User: How can a helical binder grip a surface of β-strands, where greasy side chains lie among positive charges and backbone groups that need hydrogen-bond partners? My target is an Nmd3 N-terminal domain-containing protein from Archaeoglobales, paired with a 63-residue minibinder.

Target: MEVKHPAILQLRNLPLTNLQRVLERKGFEFEIEKAKKGYDVYFSDVNDARKFISDLKRNYRFKIKMSTKYAGLRKGRVRVLFVYSLRGEEIGEE

Starting binder: SDEFIDKIMKEIVENGNEELLQKAADAATEEIQKYPQEIDMDNFDELFMKLFKKFLKEFVKQQ

Modelled complex:
Amino acid sequence: MEVKHPAILQLRNLPLTNLQRVLERKGFEFEIEKAKKGYDVYFSDVNDARKFISDLKRNYRFKIKMSTKYAGLRKGRVRVLFVYSLRGEEIGEE
Amino acid sequence: SDEFIDKIMKEIVENGNEELLQKAADAATEEIQKYPQEIDMDNFDELFMKLFKKFLKEFVKQQ
């Protein structure tokens, strides 16, 4: 993946409705991909992704795991891909 | 300053040691997760890069 989207949210087991419209109303730049058991949201700004996670915490319970991948050095700036895995807890999974 | 660390990173890439940059990213990831309040910070990028550069300098000194 190119570093056009430095942050990816992997949304799993979360009863989200109108995800696209919610993200649009926040004014974030994003792309949504349907995944096997949820959605992947690609953000153009990592702070927008983290702000959205904070917004989700107000209405949902979930576990968060973050990982990073070095994605190159360009003009003296290191590029890093941030992946946030969010897994909802309301359905009673372990 | 940042110019010094930028030169170190350039040398690492030129010498084919980019795995050291991934190691620094892993260390920064581990460290930043110790600060749950940072999830809501508007300056996450800045904090992460500060930690990344700190750990990179430490790993380079251990070479």
């Amino acid at each position: 993946m190119e570093v056009k989207h430095p942050a990816i949210l992997q949304l799993r087991n979360l009863p989200l409705t109108n995800l696209q419209r919610v993200l649009e109303r926040k004014g974030f730049e994003f792309e949504i991909e349907k995944a096997k058991k949820g959605y992947d949201v690609y953000f153009s700004d990592v702070n927008d992704a983290r702000k959205f996670i904070s917004d989700l915490k107000r209405n949902y319970r979930f576990k968060i795991k973050m990982s990073t991948k070095y994605a190159g050095l360009r003009k003296g700036r290191v590029r890093v891909l941030f992946v946030y895995s969010l897994r909802g807890e309301e359905i009673g999974e372990e | 300053s940042d110019e010094f660390i930028d030169k170190i990173m350039k040398e690492i890439v030129e010498n084919g040691n980019e795995e050291l940059l991934q190691k620094a990213a892993d260390a920064a990831t581990e460290e930043i997760q110790k600060y749950p309040q940072e999830i809501d910070m508007d300056n996450f990028d800045e904090l992460f890069m500060k930690l990344f550069k700190k750990f990179l300098k430490e790993f380079v000194k251990q070479q």

Advisor: It has to cover the nonpolar patches without leaving buried polar groups unpaired. At the start, binder helix 2 runs along target M66 to Y70, helix 3 meets target R50, V80, F82 and their neighbours, and helix 1 reaches target L73 and V78. Every structure and outcome here is a computed prediction, with nothing measured at the bench. Each design makes a substitution in the current lead, the best binder so far.

User: Binder E18 lies against target Y70 and hydrogen-bonds to it. Does E18L loosen the binder's hold?

Advisor: Yes, the predicted hold is reduced, and the binder has no reliable placement on the target. Leucine has neither the charge nor the hydrogen-bonding ability of glutamate, and either loss may matter.

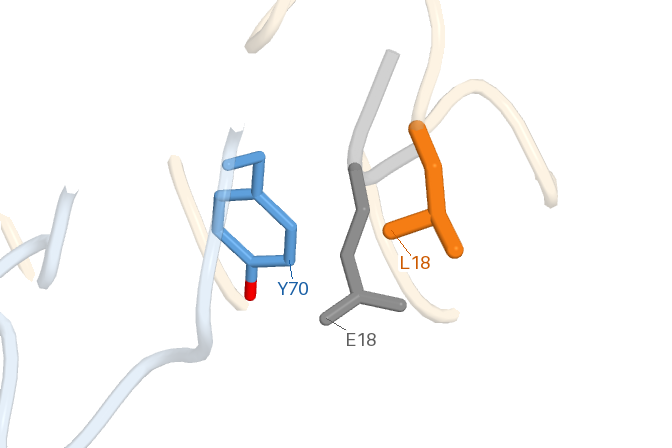
E18L is shown with the old side chain in gray, the new one in orange and target Y70 in blue. Each close-up shows one of several predicted models, with close polar atoms joined by dashes; only those that persist from model to model count as bonds in the text.

User: Q33, on binder helix 2, only grazes target M66. Does Q33Y make a weaker binder?

Advisor: Yes, a far weaker one is predicted, with no dependable pose. The bulky ring may fit poorly against the strand, though the faint original contact does not explain so large a loss.

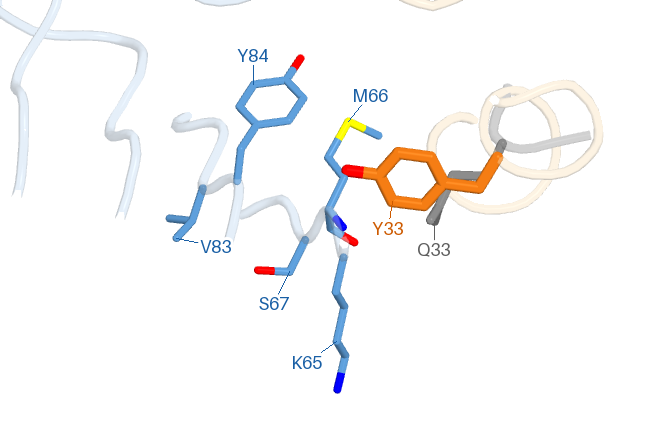
Q33Y is laid onto the earlier pose, near target K65, M66, S67 and Y84.

User: Binder T29 touches target M66 and S67 and hydrogen-bonds to T68. Does T29W improve on the current lead?

Advisor: No, predicted binding declines sharply, and no clear binding mode emerges. Tryptophan removes the hydroxyl and probably needs more room than exists between helix and strand.

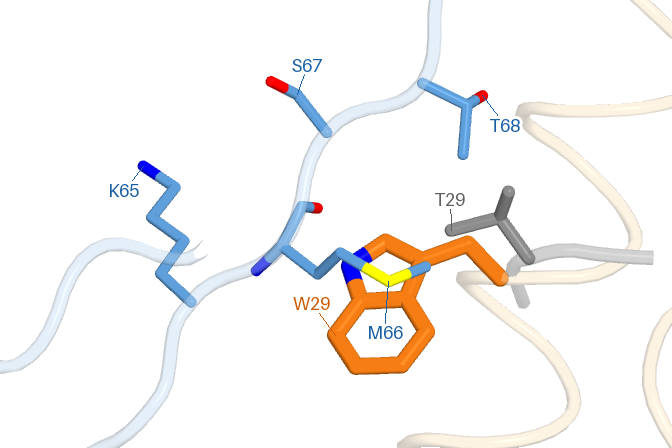
T29W appears beside target K65 through T68.

User: F44, on binder helix 3, nestles against target R50, M66 and F82. Does F44V reduce the hold?

Advisor: Yes, the modelled hold is reduced, and the pose is uncertain. Valine is nonpolar but probably too short to span those side chains.

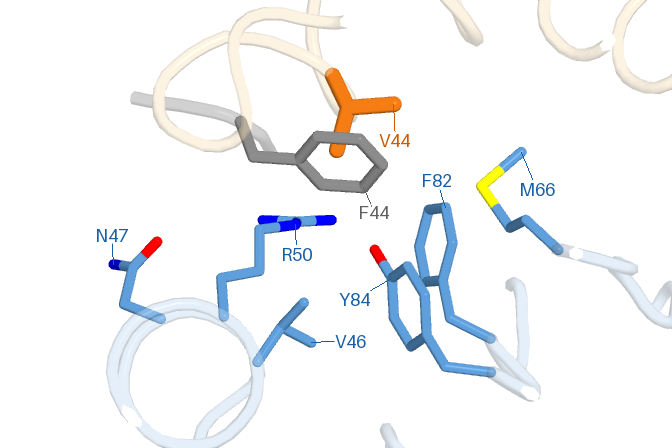
F44V is shown with target R50, M66, F82 and Y84.

User: Is the binder also weaker with F44I, which offers the same patch a larger side chain than valine?

Advisor: Yes, it is predicted to be weaker than the current lead, again without a settled pose. Hydrophobicity alone seems a poor replacement for the ring's reach and flat face.

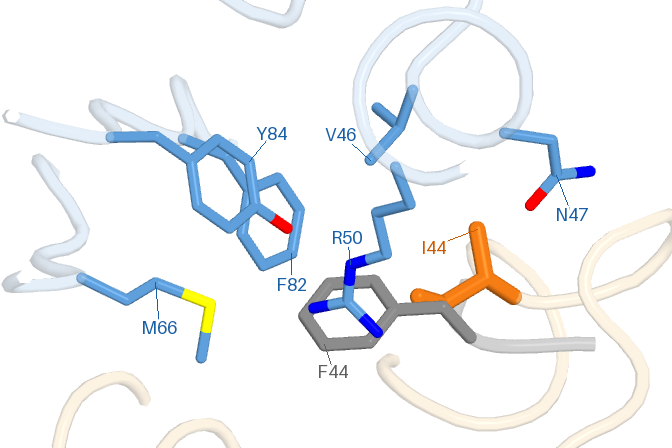
F44I is shown among target R50, M66, F82 and Y84.

User: L21, on binder helix 2, rests on target Y70. Does L21A improve binding?

Advisor: No, computed binding declines, and the new contacts cannot be trusted. Trimming leucine to a methyl group likely uncovers part of the tyrosine ring.

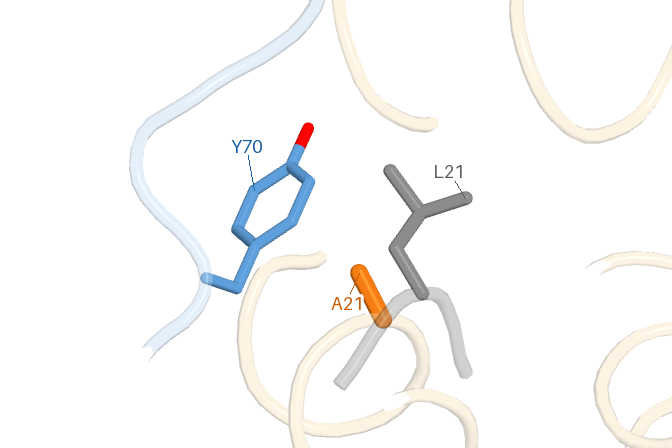
L21A appears next to target Y70.

User: Does F44S, at the position facing target R50, M66 and F82, lessen the hold?

Advisor: Yes, the predicted hold is greatly reduced, with no reliable pose. Serine gives up both size and nonpolar surface, which may be why it costs more than valine or isoleucine.

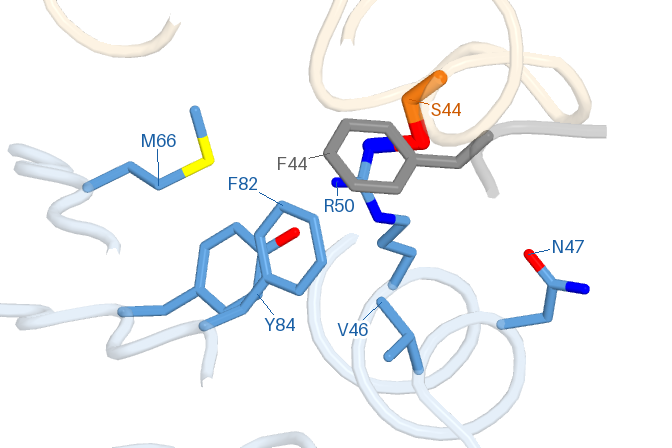
F44S is drawn with target R50, M66, F82 and Y84.

User: F52, on binder helix 3, leans on target V78. Does F52W give a weaker binder?

Advisor: Yes, weaker binding is expected, and the placement is unclear. The side chain stays aromatic, so the larger ring system may simply fit this spot less well.

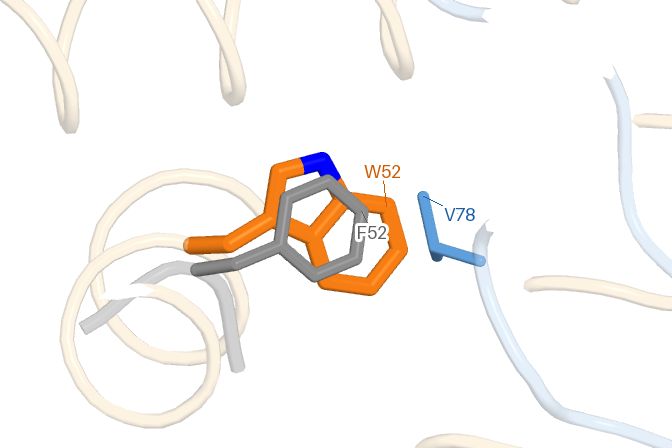
F52W is shown beside target V78.

User: Binder Q22 touches target K69 and Y70 and hydrogen-bonds to the Y70 backbone. Is Q22Y an improvement?

Advisor: No, modelled binding declines, leaving no convincing pose. Tyrosine probably cannot place its hydroxyl where glutamine's flexible amide meets the backbone.

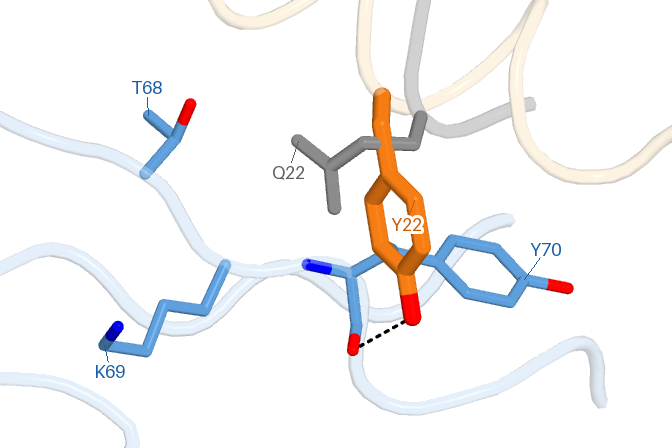
Q22Y appears with target T68, K69 and Y70.

User: Q37, late in binder helix 2, has no lasting target contact. Does Q37D reduce the hold?

Advisor: No, the predicted hold becomes firmer, and Q37D joins the current lead. The aspartate just brushes target K57. Attraction between opposite charges is a plausible reason, though so light a contact is thin evidence.

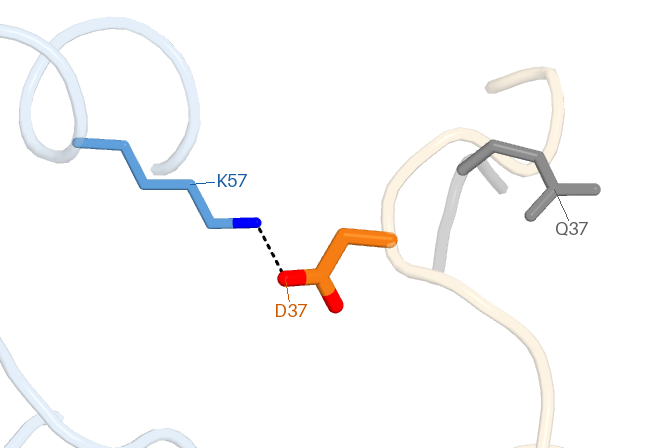
Q37D is shown with target K57.

User: Neighbouring binder P36 also lacks a steady contact. Does P36M weaken the binder?

Advisor: It is predicted to be far stronger, in fact, and P36M is carried forward with Q37D. The methionine settles against target I64 and Y84. Binder Q33 trades packing on target M66 for a hydrogen bond to the I64 backbone, binder I32 meets target M66, and binder M41 meets target I53, although binder M9 leaves target V78. Methionine likely adds a nonpolar anchor, and removing proline may also let the helix sit better.

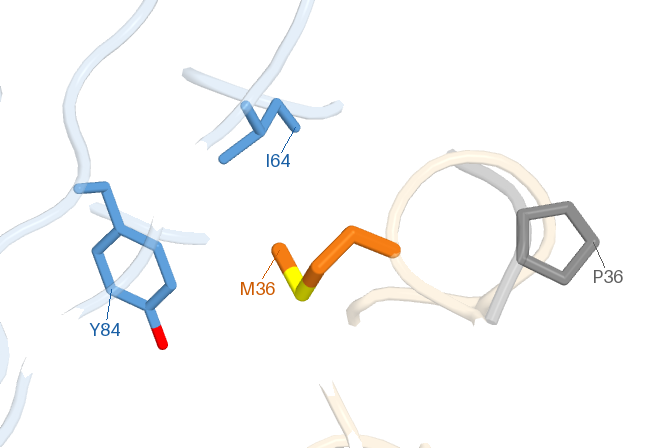
P36M is shown near target I64 and Y84, with the old binder laid onto the new pose.

User: Binder E18 still touches and hydrogen-bonds to target Y70. Does E18Q improve on this new lead?

Advisor: No, predicted binding declines steeply. Glutamine keeps the packing but loses the hydrogen bond. Since leucine also fares worse, the carboxylate seems useful, through that bond or through its charge near a basic surface.

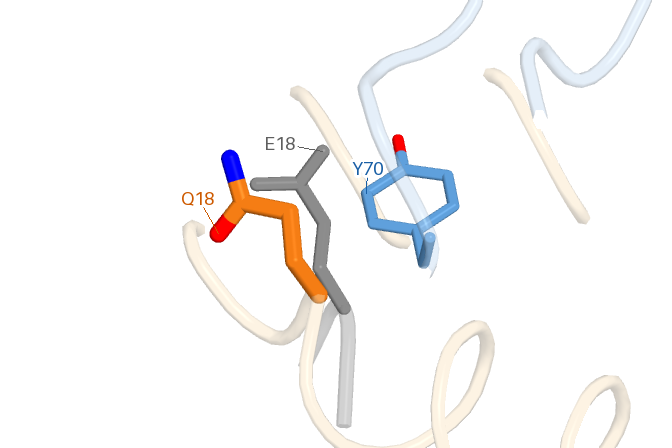
E18Q appears beside target Y70.

User: Binder F44 now contacts target R50, M66, F82 and Y84. Does F44D loosen the hold?

Advisor: Yes, the computed hold is reduced. Aspartate only skims target N47, while binder M36 loses target Y84 and binder F48 loses target M66. New hydrogen bonds from binder Q22 and M36 apparently cannot make up for the ring, which all the substitutions tried here remove.

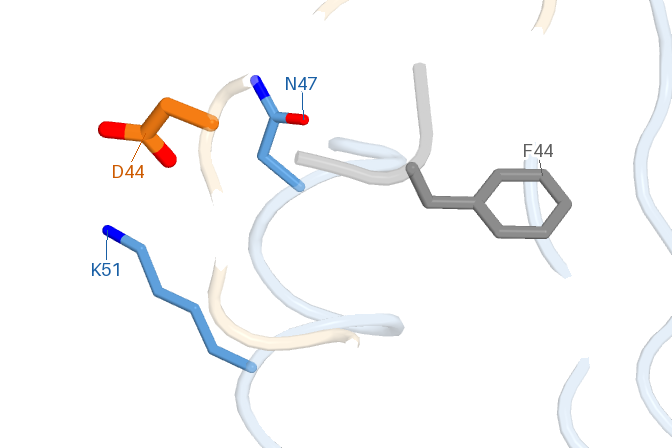
F44D is shown near target N47 and K51, with the old binder laid onto the new pose.

User: D45, on binder helix 3, forms a salt bridge with target R50. Does D45M make a weaker binder?

Advisor: Yes, a much weaker one in the prediction. Methionine reaches target M1, V46 and F82, but the salt bridge is gone, binder Q33 and M36 lose their contacts with target I64, and binder I32 leaves target M66. The charge pair may help position the whole binder.

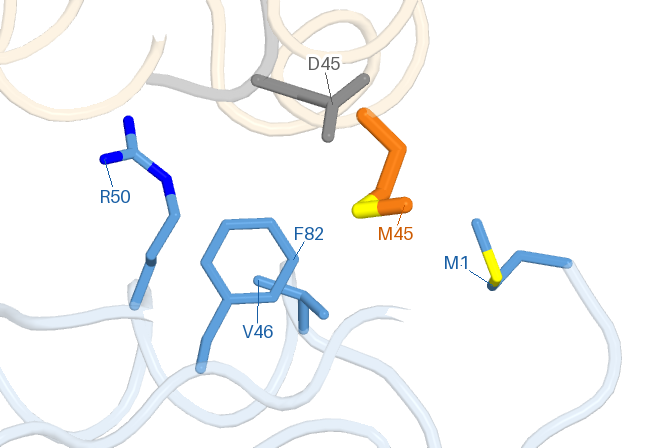
D45M is drawn with target M1, V46, R50 and F82.

User: Binder Q33 now hydrogen-bonds to the backbone of target I64 and M66. Does Q33L improve binding?

Advisor: No, modelled binding falls a long way. Leucine lies against target K65 and M66, and binder D37 picks up a bond to the target I64 backbone. Like tyrosine, leucine lacks the side-chain amide, whose paired donor and acceptor seem well suited to this strand.

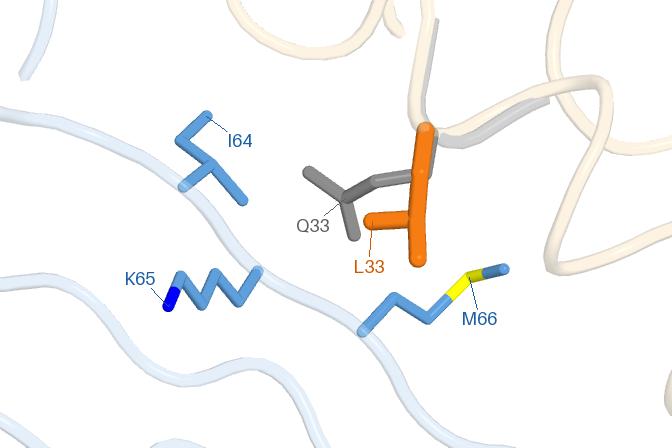
Q33L appears alongside target I64, K65 and M66.

User: A25, on binder helix 2, makes only glancing contact with target T68. Does A25M reduce the hold?

Advisor: No, the expected hold becomes firmer, so A25M enters the current lead. Methionine reaches target Y70 and V80, probably filling space that alanine leaves empty, and binder Q22 gains a bond to the target T68 backbone. In exchange, binder Q22 stops packing against target Y70 and binder I32 against target M66. Binder E18 also loses its hydrogen bond to target Y70, so that bond appears dispensable here.

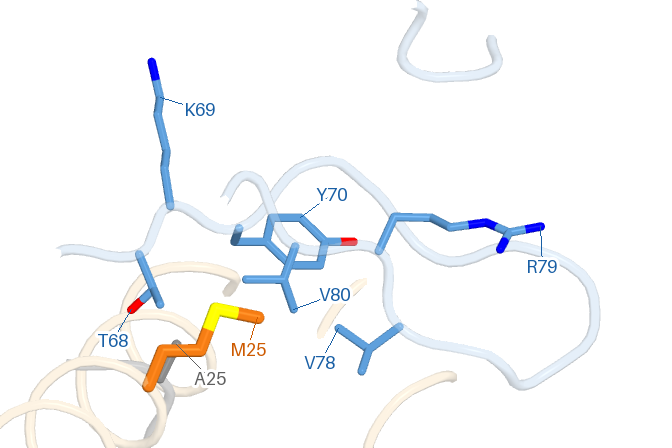
A25M is shown among target T68, Y70, V78 and V80.

User: Binder F52 still rests on target V78. Is the binder weaker with F52P?

Advisor: Yes, it is predicted to be far weaker. Proline makes no stable target contact, binder F44 loses target F82, and binder F48 loses target V80, while helix 1 shifts its contacts. Besides removing the ring, proline probably distorts helix 3, as it has no backbone NH to donate.

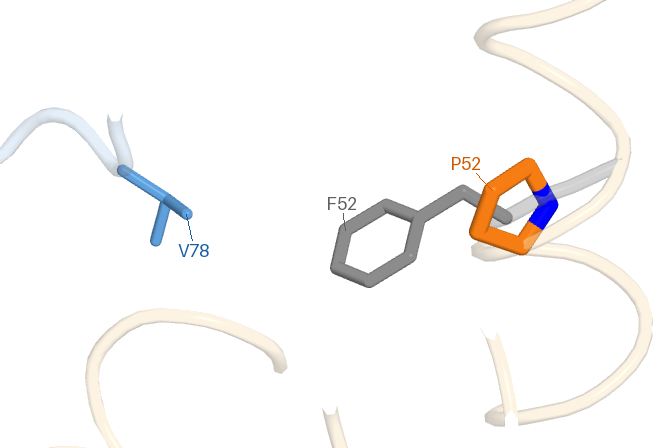
F52P appears near target V78.

User: Binder M49 also touches target V78. Does M49L bind better than the current lead?

Advisor: No, computed binding declines. Leucine keeps no regular contact with the target, and binder F48 loses target V80. The branched side chain likely lacks methionine's reach.

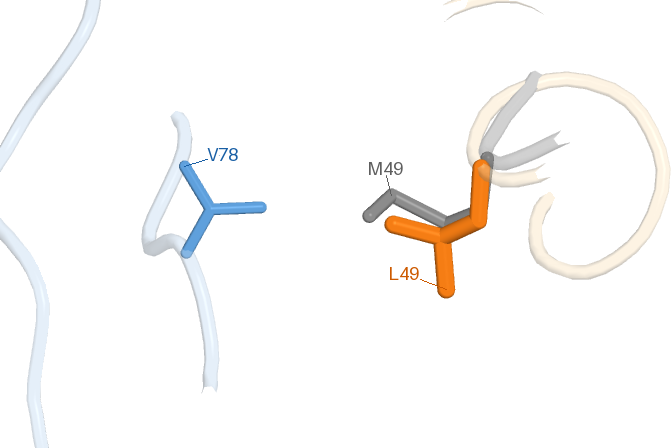
M49L is drawn with target V78.

User: Binder M36 now sits against target I64 and M66. Does M36H lessen the hold?

Advisor: Yes, the predicted hold is reduced. Histidine merely grazes target K57, binder Q33 loses its bond to the target I64 backbone, and binder M41 leaves target R50 and I53. New contacts, including binder I39 with target Y84 and binder D40 with target S54, do not compensate. This suggests that methionine's flexible, nonpolar chain contributes something beyond replacing proline.

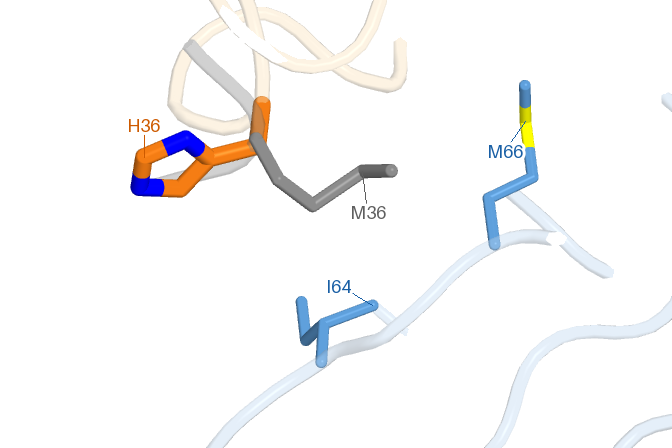
M36H is shown with target I64 and M66.

User: Which design ranks best overall?

Advisor: The one carrying A25M, P36M and Q37D. It is predicted to bind far better than the start, and its interface is modelled with confidence.

Final binder: SDEFIDKIMKEIVENGNEELLQKAMDAATEEIQKYMDEIDMDNFDELFMKLFKKFLKEFVKQQ

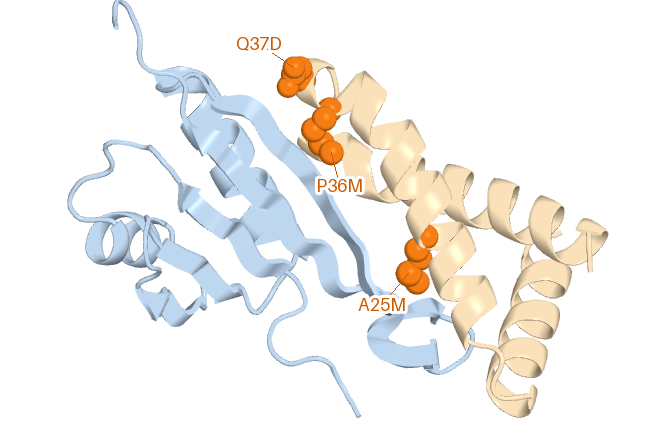
The whole final complex shows the target in pale blue and the binder in pale orange, with side chains that differ from the start as orange spheres.

User: What does this target want from a binder?

Advisor: The predictions favor a helix that hydrogen-bonds along the target strand from I64 to Y70, with nonpolar packing alongside. Binder Q22 and Q33 offer amides to the target backbone, and the small T29 bonds to target T68. Methionine suits binder position 25, against target Y70 and V80, and position 36, against target I64 and M66, while binder L21 helps cover target Y70.

On helix 3, they favor phenylalanine at 44, over target R50, M66, F82 and Y84, with binder M49 and F52 on target V78. Binder F48, M41, M9 and V13 add packing, though no substitution tests them. Acidic side chains are preferred at binder 45, which pairs with target R50, and at 18 and 37, where the reasons are less certain.

The predictions disfavor large aromatics at binder 22, 29 and 33, smaller side chains at 21 and 44, leucine at 33 or 49, histidine or proline at 36, and tryptophan or proline at 52. Added nonpolar surface appears to help where the old residue makes little contact, and to hurt where it displaces a salt bridge or a side chain bonded to the target's backbone.